Pairing a minibinder with a strand of a DUF2283 protein

A β-strand that mixes greasy and acidic side chains poses a double problem: a partner must satisfy its backbone hydrogen bonds while placing suitable chemistry beside each side chain. Here that strand belongs to a DUF2283 domain-containing protein from Bacillales, and the partner is a 65-residue minibinder. All structures and binding outcomes are computed predictions, with no experiment behind them.

Target sequence: MKYSISQSVKIVDMNDEIMAEVLFDHGDFELSALAVGSSVITNELGLRQFDVVYDRREGKKQRIRIVDIEIDLITQPATTRVYLEPRTLIIGQHDVGEV

Starting binder: SRPRVLVFAFRREGASLAVVVIVQDGRVEIRPEIFGNPSEEELERFRRKRREIAREFGVEVPELN

A model of the two together, with the target as the first chain:
């Protein structure tokens, strides 16, 4: 079954002021049935300038829970979207630099 | 007041595509951001998503080449 995996990412400055609200698309995956409460392993997320990127440095992996599964019956063919636990990234703190 | 920035990011290997929606004082601006060299399939998916987002916000956008 094909799933589109997405994650809400909030980008804030050092004063916790919201700079951007991002819906980050991890991509499409052909997988067995997924369930809310299960986890996925992905690279950690970080910032390069103001873009949300994968931190591909060695040992930068995280386990993230699935918090929602949405089936869109209006689209043809129907689509299934998986939402991962939201993440907050702080400008100046979560910068990954050159990766 | 400060603008609200909403980003629909499409992260793929070798390319980065986003639809940036800026909401300020009742105005809505929608901008594409493209980095790298997306495949034709990725670019076509991006064009479709940009039109859908524009429709949702009630904004006309020029076509992408």

The binder's first strand runs alongside target residues Ala20 to Asp25. Each trial mutates the incumbent, the best design so far, and mutations carry forward only when the variant replaces it. Target residues are always marked as such; all others are the binder's.

Trial 1. Phe8 rests against target Leu23, while Arg12 grazes target Gly27 and Asp28. Is Phe8Val/Arg12Tyr predicted to weaken binding?

Result: Yes, severely. No reliable bound arrangement emerges. Valine may be too short to cover the leucine as the ring does, although either mutation could be responsible.

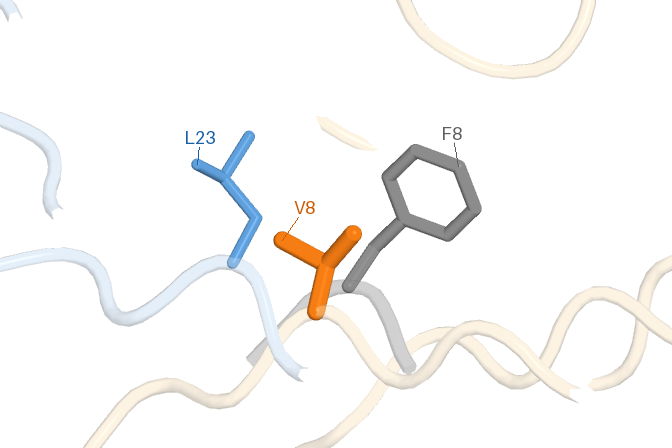
Phe8Val beside target Leu23, with the old side chain in gray, the new one in orange and the target's residues in blue. Throughout, dashed lines are the polar contacts of just the one model drawn; the description keeps to bonds found in a majority of the models.

Trial 2. Arg4 forms a salt bridge with target Glu21, and Phe8 covers target Leu23. Does Arg4Asn/Phe8Met compromise predicted binding relative to the incumbent?

Result: Yes, by a wide margin. The binder cannot be placed with confidence. Asparagine lacks the charge for the bridge and methionine replaces a flat ring with a flexible chain, so both are plausible costs.

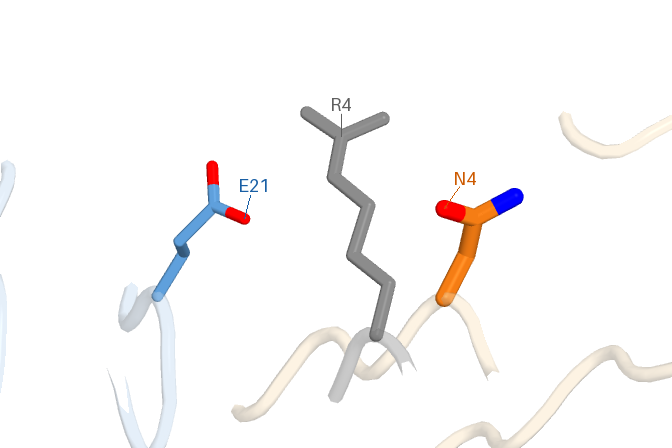
Arg4Asn near target Glu21, with the variant laid onto the earlier pose.

Trial 3. Leu6 lies against target Glu21. Ala9 touches target Phe24 and makes backbone hydrogen bonds with target Leu23 and Asp25. Is Leu6His/Ala9Val likely to gain or lose affinity?

Result: Likely to lose a great deal. The complex becomes uncertain. A branched side chain at position 9 might crowd the paired strands, but the histidine could account for the loss by itself.

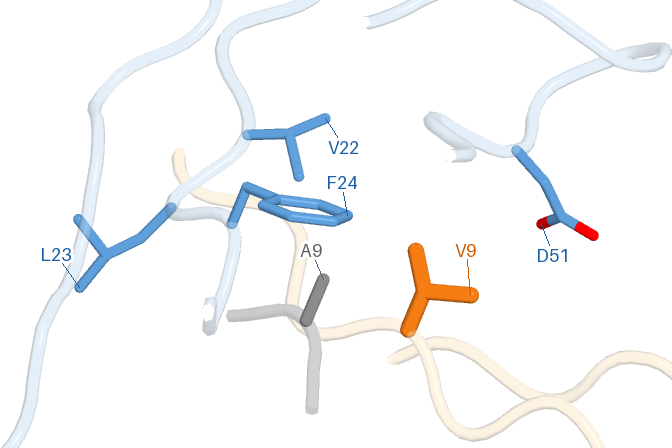
Ala9Val among target Val22, Leu23, Phe24 and Asp51.

Trial 4. Arg45, on the binder's helix, makes a salt bridge with target Asp25. What would you expect Arg45Glu to do to binding, if anything?

Result: Probably nothing, and the incumbent stays. Glu45 has no lasting target contact, and binder Glu33 is no longer close to the like charge of target Asp51. The bridge appears dispensable, or its loss is offset.

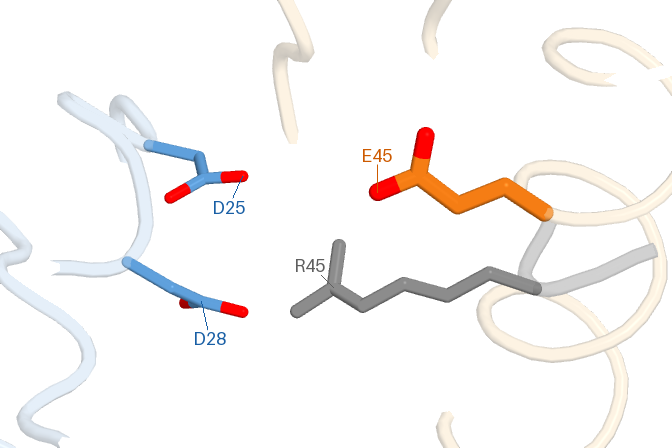
Arg45Glu with target Asp25 and Asp28.

Trial 5. Arg11 leans on target Phe24 and Val53, near the positive charge of target Arg48. Phe35, on the third strand, brushes target Asp51. Is Arg11Val/Phe35His expected to weaken binding?

Result: Yes, it is. There is no dependable pose to inspect. Valine may lack the reach needed at position 11, though its effect cannot be separated from the histidine's.

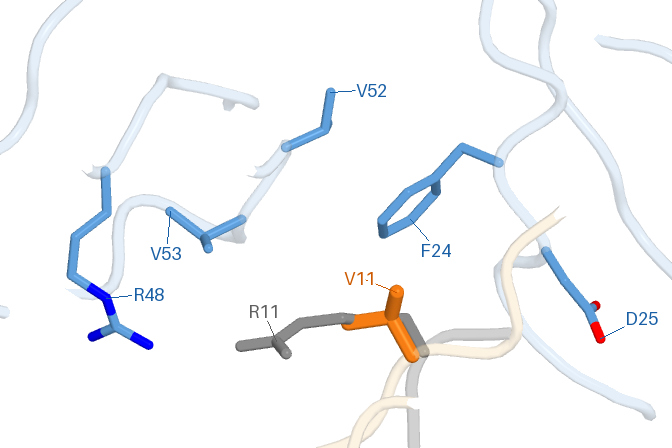
Arg11Val overlaid on the earlier pose, near target Phe24, Arg48 and Val53.

Trial 6. Val7 touches target Val22 and pairs with the backbone of target Glu21 and Leu23. Arg11 still lies on target Phe24 and Val53. Does Val7Ile/Arg11Gln compromise modelled binding?

Result: No, it improves it, and this variant becomes the incumbent. Ile7 keeps those contacts and also reaches target Ala20. Gln11 retains the packing and adds target Tyr54, hydrogen bonding to its backbone. Fuller hydrophobic contact and removal of a positive charge near target Arg48 may both help.

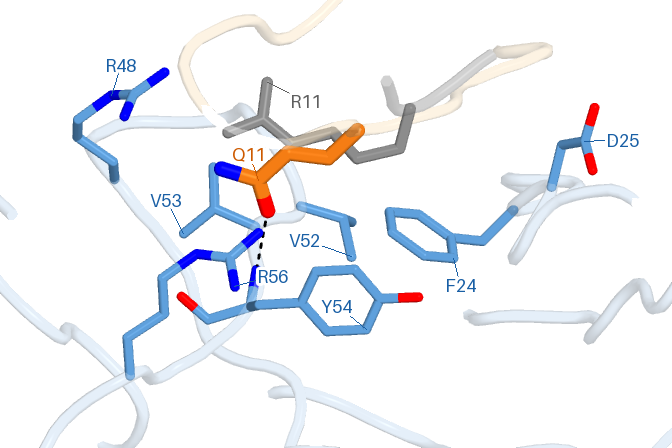
Arg11Gln among target Phe24, Arg48, Val53 and Tyr54.

Trial 7. In this incumbent, Phe35 makes only glancing contact with target Arg48. Is Phe35Glu likely to gain or lose affinity?

Result: Likely to gain, and Glu35 is carried forward. It sits near target Asp51, a like charge, so the contacts do not explain the improvement.

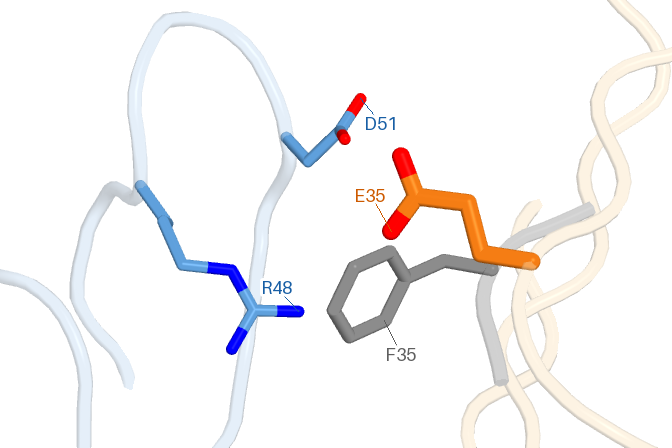
Phe35Glu with target Arg48 and Asp51.

Trial 8. Gln11 touches target Phe24 and Val53 and bonds to the backbone of target Tyr54. Val23, on the second strand, has no regular target partner, while Arg45 bridges to target Asp25 and Asp28. What should Gln11Pro/Val23Arg/Arg45Glu do to binding?

Result: Probably weaken it greatly. No convincing complex forms in the model. Proline lacks a backbone NH and suits strands poorly, while Arg23 could disturb the binder's fold. Arg45Glu, neutral earlier, is the less likely culprit.

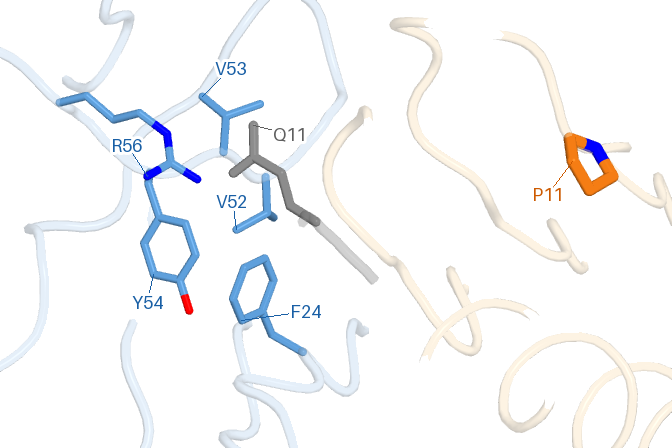
Gln11Pro superimposed on the earlier pose, beside target Phe24, Val53 and Tyr54.

Trial 9. Gln11 contacts target Phe24, Val53 and Tyr54, and Arg12 now engages both the charge and the backbone of target Asp25. Is Gln11Glu/Arg12Tyr predicted to weaken binding?

Result: No, binding looks unaffected, and neither mutation is kept. Glu11 retains only target Phe24, and Tyr12 skims target Asp25. Ala9 regains contact with target Phe24, which may partly compensate.

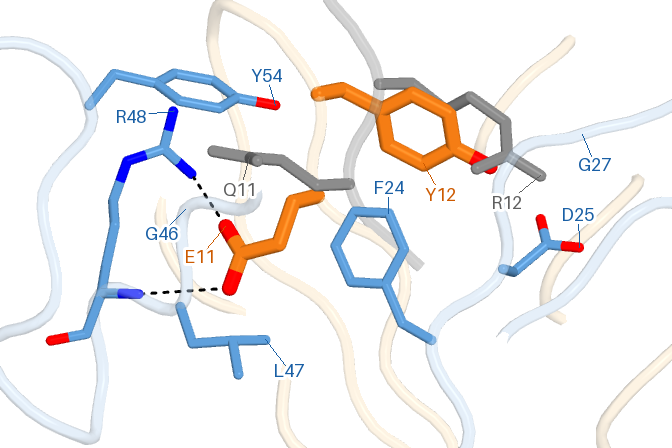
Gln11Glu/Arg12Tyr near target Phe24, Asp25, Arg48 and Tyr54.

Trial 10. Leu6 sits against target Glu21. Does Leu6His alone compromise predicted binding relative to the incumbent?

Result: Yes, heavily. His6 hardly reaches that glutamate, and the salt bridge from Arg4 to it disappears. Leucine probably covers the glutamate's nonpolar stem and helps position its charged tip for the arginine.

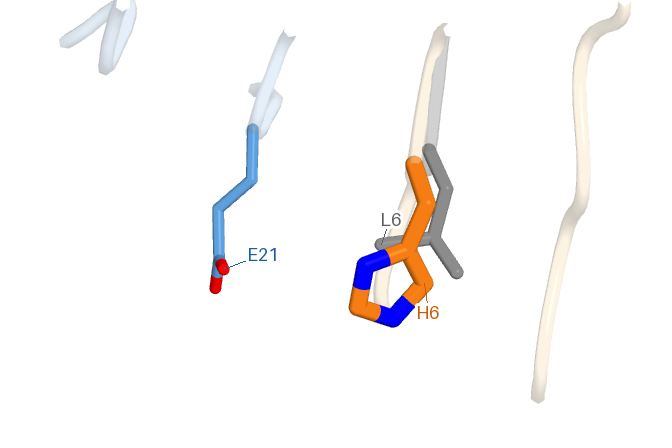
Leu6His beside target Glu21.

Trial 11. Ile7 fits against target Ala20 and Val22, and Gln11 against target Phe24 and Val53. Is Ile7Phe/Gln11Met likely to gain or lose affinity?

Result: Likely to lose much of it. The binder shifts, with Met11 now pairing with the backbone of target Leu23 and Asp25. Phe7 keeps target Ala20 and Glu21, but Arg4 and Val5 lose their hold on them. A new salt bridge from Glu13 to target Arg56 seems insufficient compensation. The ring may be too bulky for the original alignment, though methionine could also drive the shift.

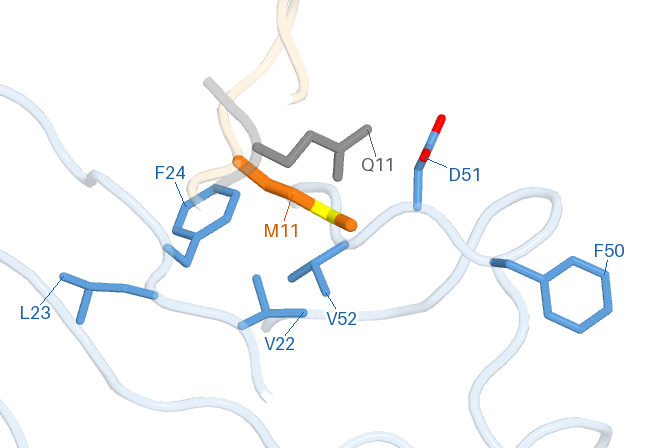
Gln11Met near target Val22, Leu23, Asp51 and Val52, with the old binder laid onto the new pose.

Trial 12. Ile7 touches target Ala20 and Val22 from the middle of the paired strand. What would you expect Ile7Asn to do to binding?

Result: Probably weaken it sharply. The binder finds no trustworthy placement. A polar amide here would likely give up water without finding hydrogen-bond partners among these nonpolar side chains.

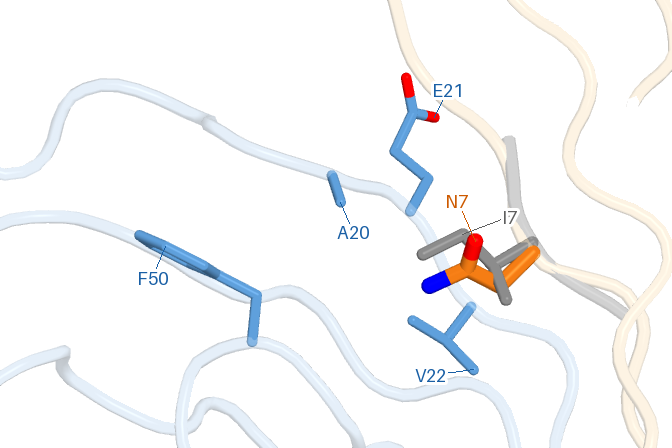
Ile7Asn placed on the earlier pose, with target Ala20, Glu21, Val22 and Phe50.

Trial 13. Phe10 lies over target Asp25, Gly14 sits in a loop without steady target contact, and Arg45 bridges to target Asp25 and Asp28. Is Phe10Tyr/Gly14Asn/Arg45Asp expected to weaken binding?

Result: No, it is predicted to strengthen it, and all three mutations carry forward. Tyr10 stays on target Asp25, while Asn14 and Asp45 make no lasting contact. Ala9 meets target Phe24, and Gln11 gains backbone pairing with target Asp25, giving up target Val53 and its hydrogen bond to target Tyr54. Arg12 loses its bond to the target backbone. Longer strand pairing may explain the gain, but no single mutation can be credited.

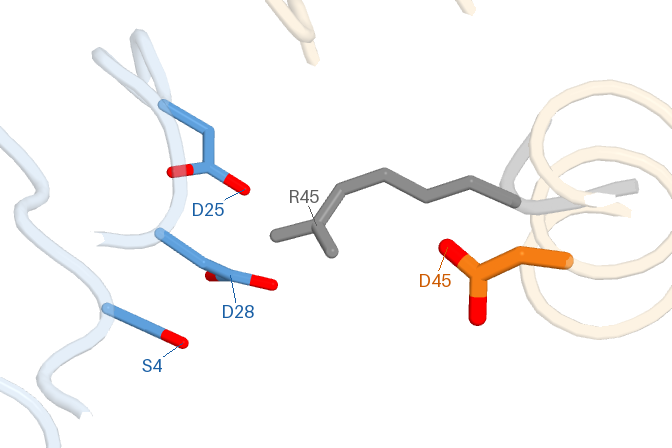
Arg45Asp with target Ser4, Asp25 and Asp28.

Trial 14. Arg12 keeps a salt bridge with target Asp25, and Gln24, on the second strand, has no consistent target contact. Does Arg12Thr/Gln24Glu compromise modelled binding?

Result: Yes, drastically. The bound arrangement is no longer well defined. With Arg45 gone, the bridge from Arg12 may matter more than it does in trial 9, although Glu24 could also contribute.

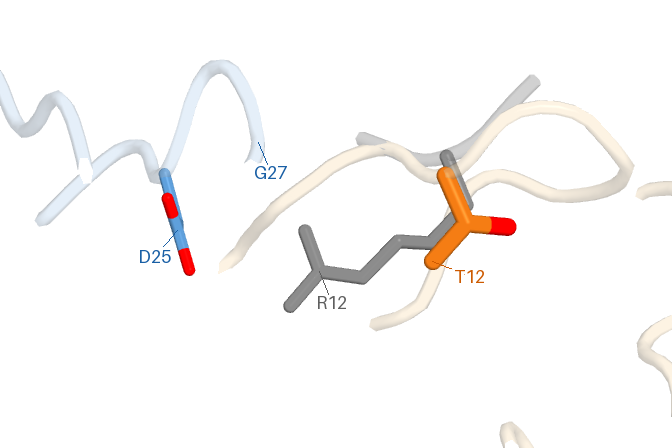
Arg12Thr overlaid on the earlier pose, near target Asp25 and Gly27.

Trial 15. Arg2, in the opening loop, bridges to target Glu17 and touches target Met19. Tyr10 covers target Asp25. Is Arg2Ile/Tyr10Lys likely to gain or lose affinity?

Result: Likely to lose. Ile2 lets go of the target, while Lys10 stays against target Asp25 and adds a salt bridge. Gln11 returns to its earlier contacts at the expense of backbone pairing, and Ala9 leaves target Phe24. The new bridge apparently does not repay these losses.

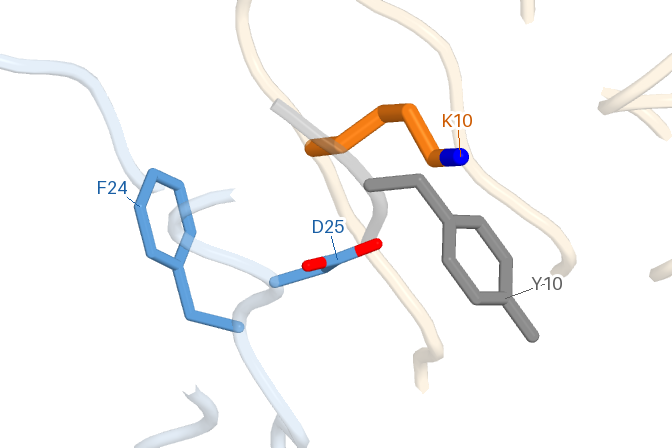
Tyr10Lys beside target Phe24 and Asp25.

Trial 16. Leu6 still rests on target Glu21. What, if anything, should Leu6Asp do to binding?

Result: Probably weaken it a great deal. No credible pose remains. Aspartate removes the nonpolar cover and would put one negative charge beside another. Together with Leu6His, this suggests a need for a hydrophobic side chain here.

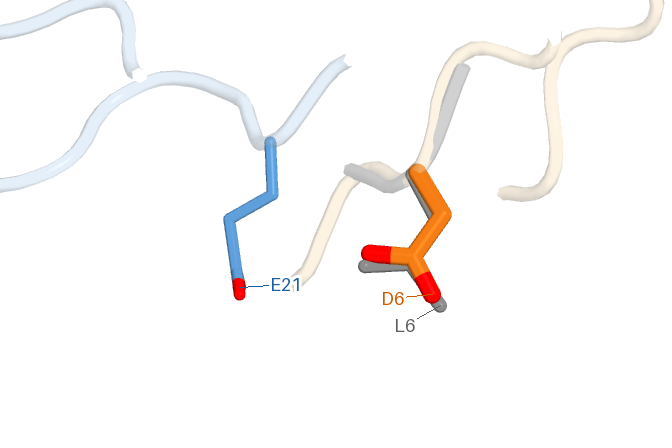
Leu6Asp superimposed on the earlier pose, beside target Glu21.

Trial 17. Val5 touches target Ala20 and pairs with the backbone of target Glu21. Is Val5Tyr predicted to weaken binding?

Result: No, it strengthens modelled binding, and Tyr5 joins the incumbent. Its partners are unchanged, so the contacts offer no clear explanation. The larger ring may simply cover more surface.

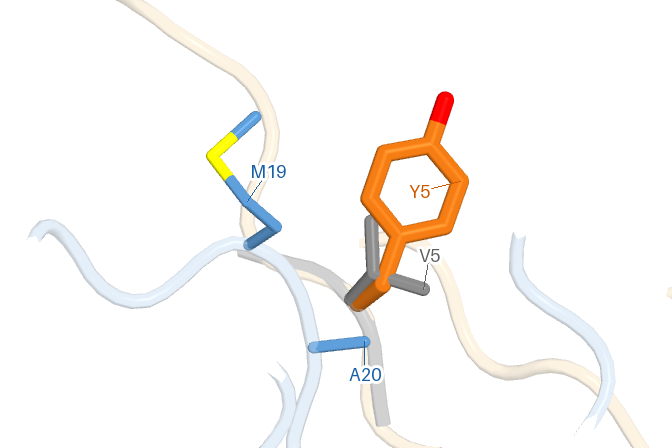
Val5Tyr with target Met19 and Ala20.

Trial 18. Gln11 lies against target Phe24 and Tyr54 and pairs with the backbone of target Asp25. Does Gln11Arg compromise predicted binding relative to the incumbent?

Result: Yes, it does. Arg11 keeps the same partners, so the cause is not evident from them. Its charge may be unwelcome near target Arg48, as the starting design suggests. This single change supports a contribution from glutamine in trial 6.

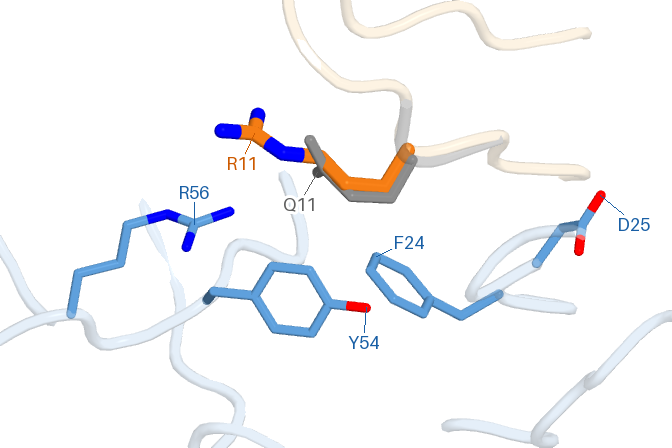
Gln11Arg among target Phe24, Asp25, Tyr54 and Arg56.

Trial 19. Glu35 sits near the like charge of target Asp51. Is Glu35Tyr likely to gain or lose affinity?

Result: Likely to lose, so Glu35 stays. Tyr35 only grazes that aspartate. Glutamate outperforms both phenylalanine and tyrosine here, for reasons the contacts do not reveal.

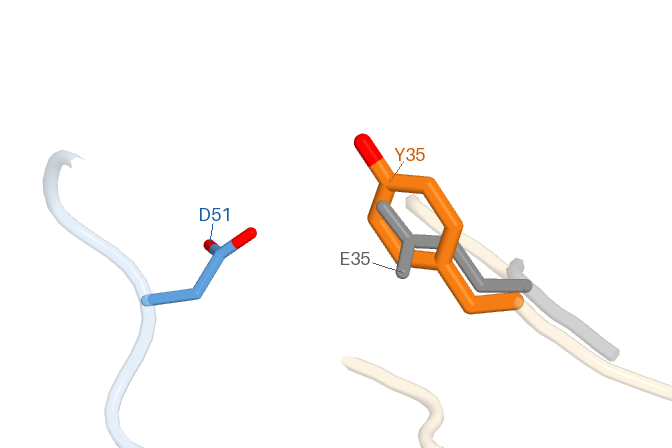
Glu35Tyr beside target Asp51.

The best design overall is the incumbent from trial 17, which carries Val5Tyr/Val7Ile/Phe10Tyr/Arg11Gln/Gly14Asn/Phe35Glu/Arg45Asp. Its interface is modelled with confidence, and its predicted binding is far better than that of the start.

Final binder: SRPRYLIFAYQRENASLAVVVIVQDGRVEIRPEIEGNPSEEELEDFRRKRREIAREFGVEVPELN

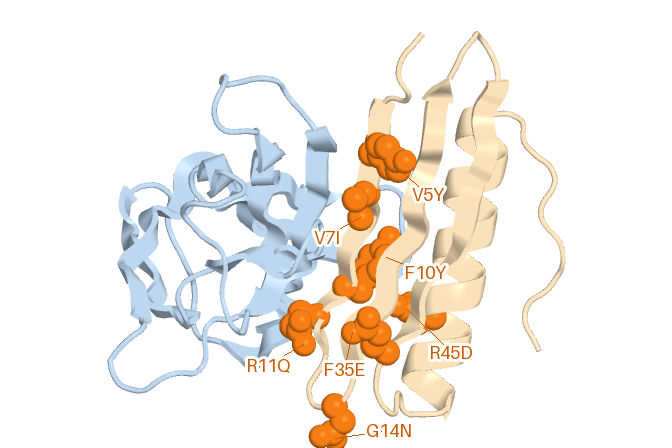
The whole final complex, with the target in pale blue, the binder in pale orange and side chains that differ from the start as orange spheres.

For this target, the predictions favor a binder strand whose positions 5, 7, 9 and 11 pair with the backbone of target Glu21, Leu23 and Asp25. Their side chains meet a largely nonpolar surface: tyrosine at 5 on target Ala20, isoleucine at 7 on target Val22, a small alanine at 9 on target Phe24, and a long, neutral glutamine at 11 on target Phe24 and Tyr54.

On the strand's other face, they favor leucine at 6 against target Glu21 and, less certainly, aromatic rings at 8 and 10. Arginines at 2, 4 and 12 complement target Glu17, Glu21 and Asp25, though the evidence for them, as for Ala9, comes from combined mutations. Beyond that strand, glutamate is preferred to an aromatic ring at 35, and position 45 needs no salt bridge.

The predictions argue most clearly against polar replacements at 6 and 7, and also against arginine at 11. A bulky ring at 7 and proline at 11 are suspect as well, as is a new salt bridge that comes at the cost of backbone pairing.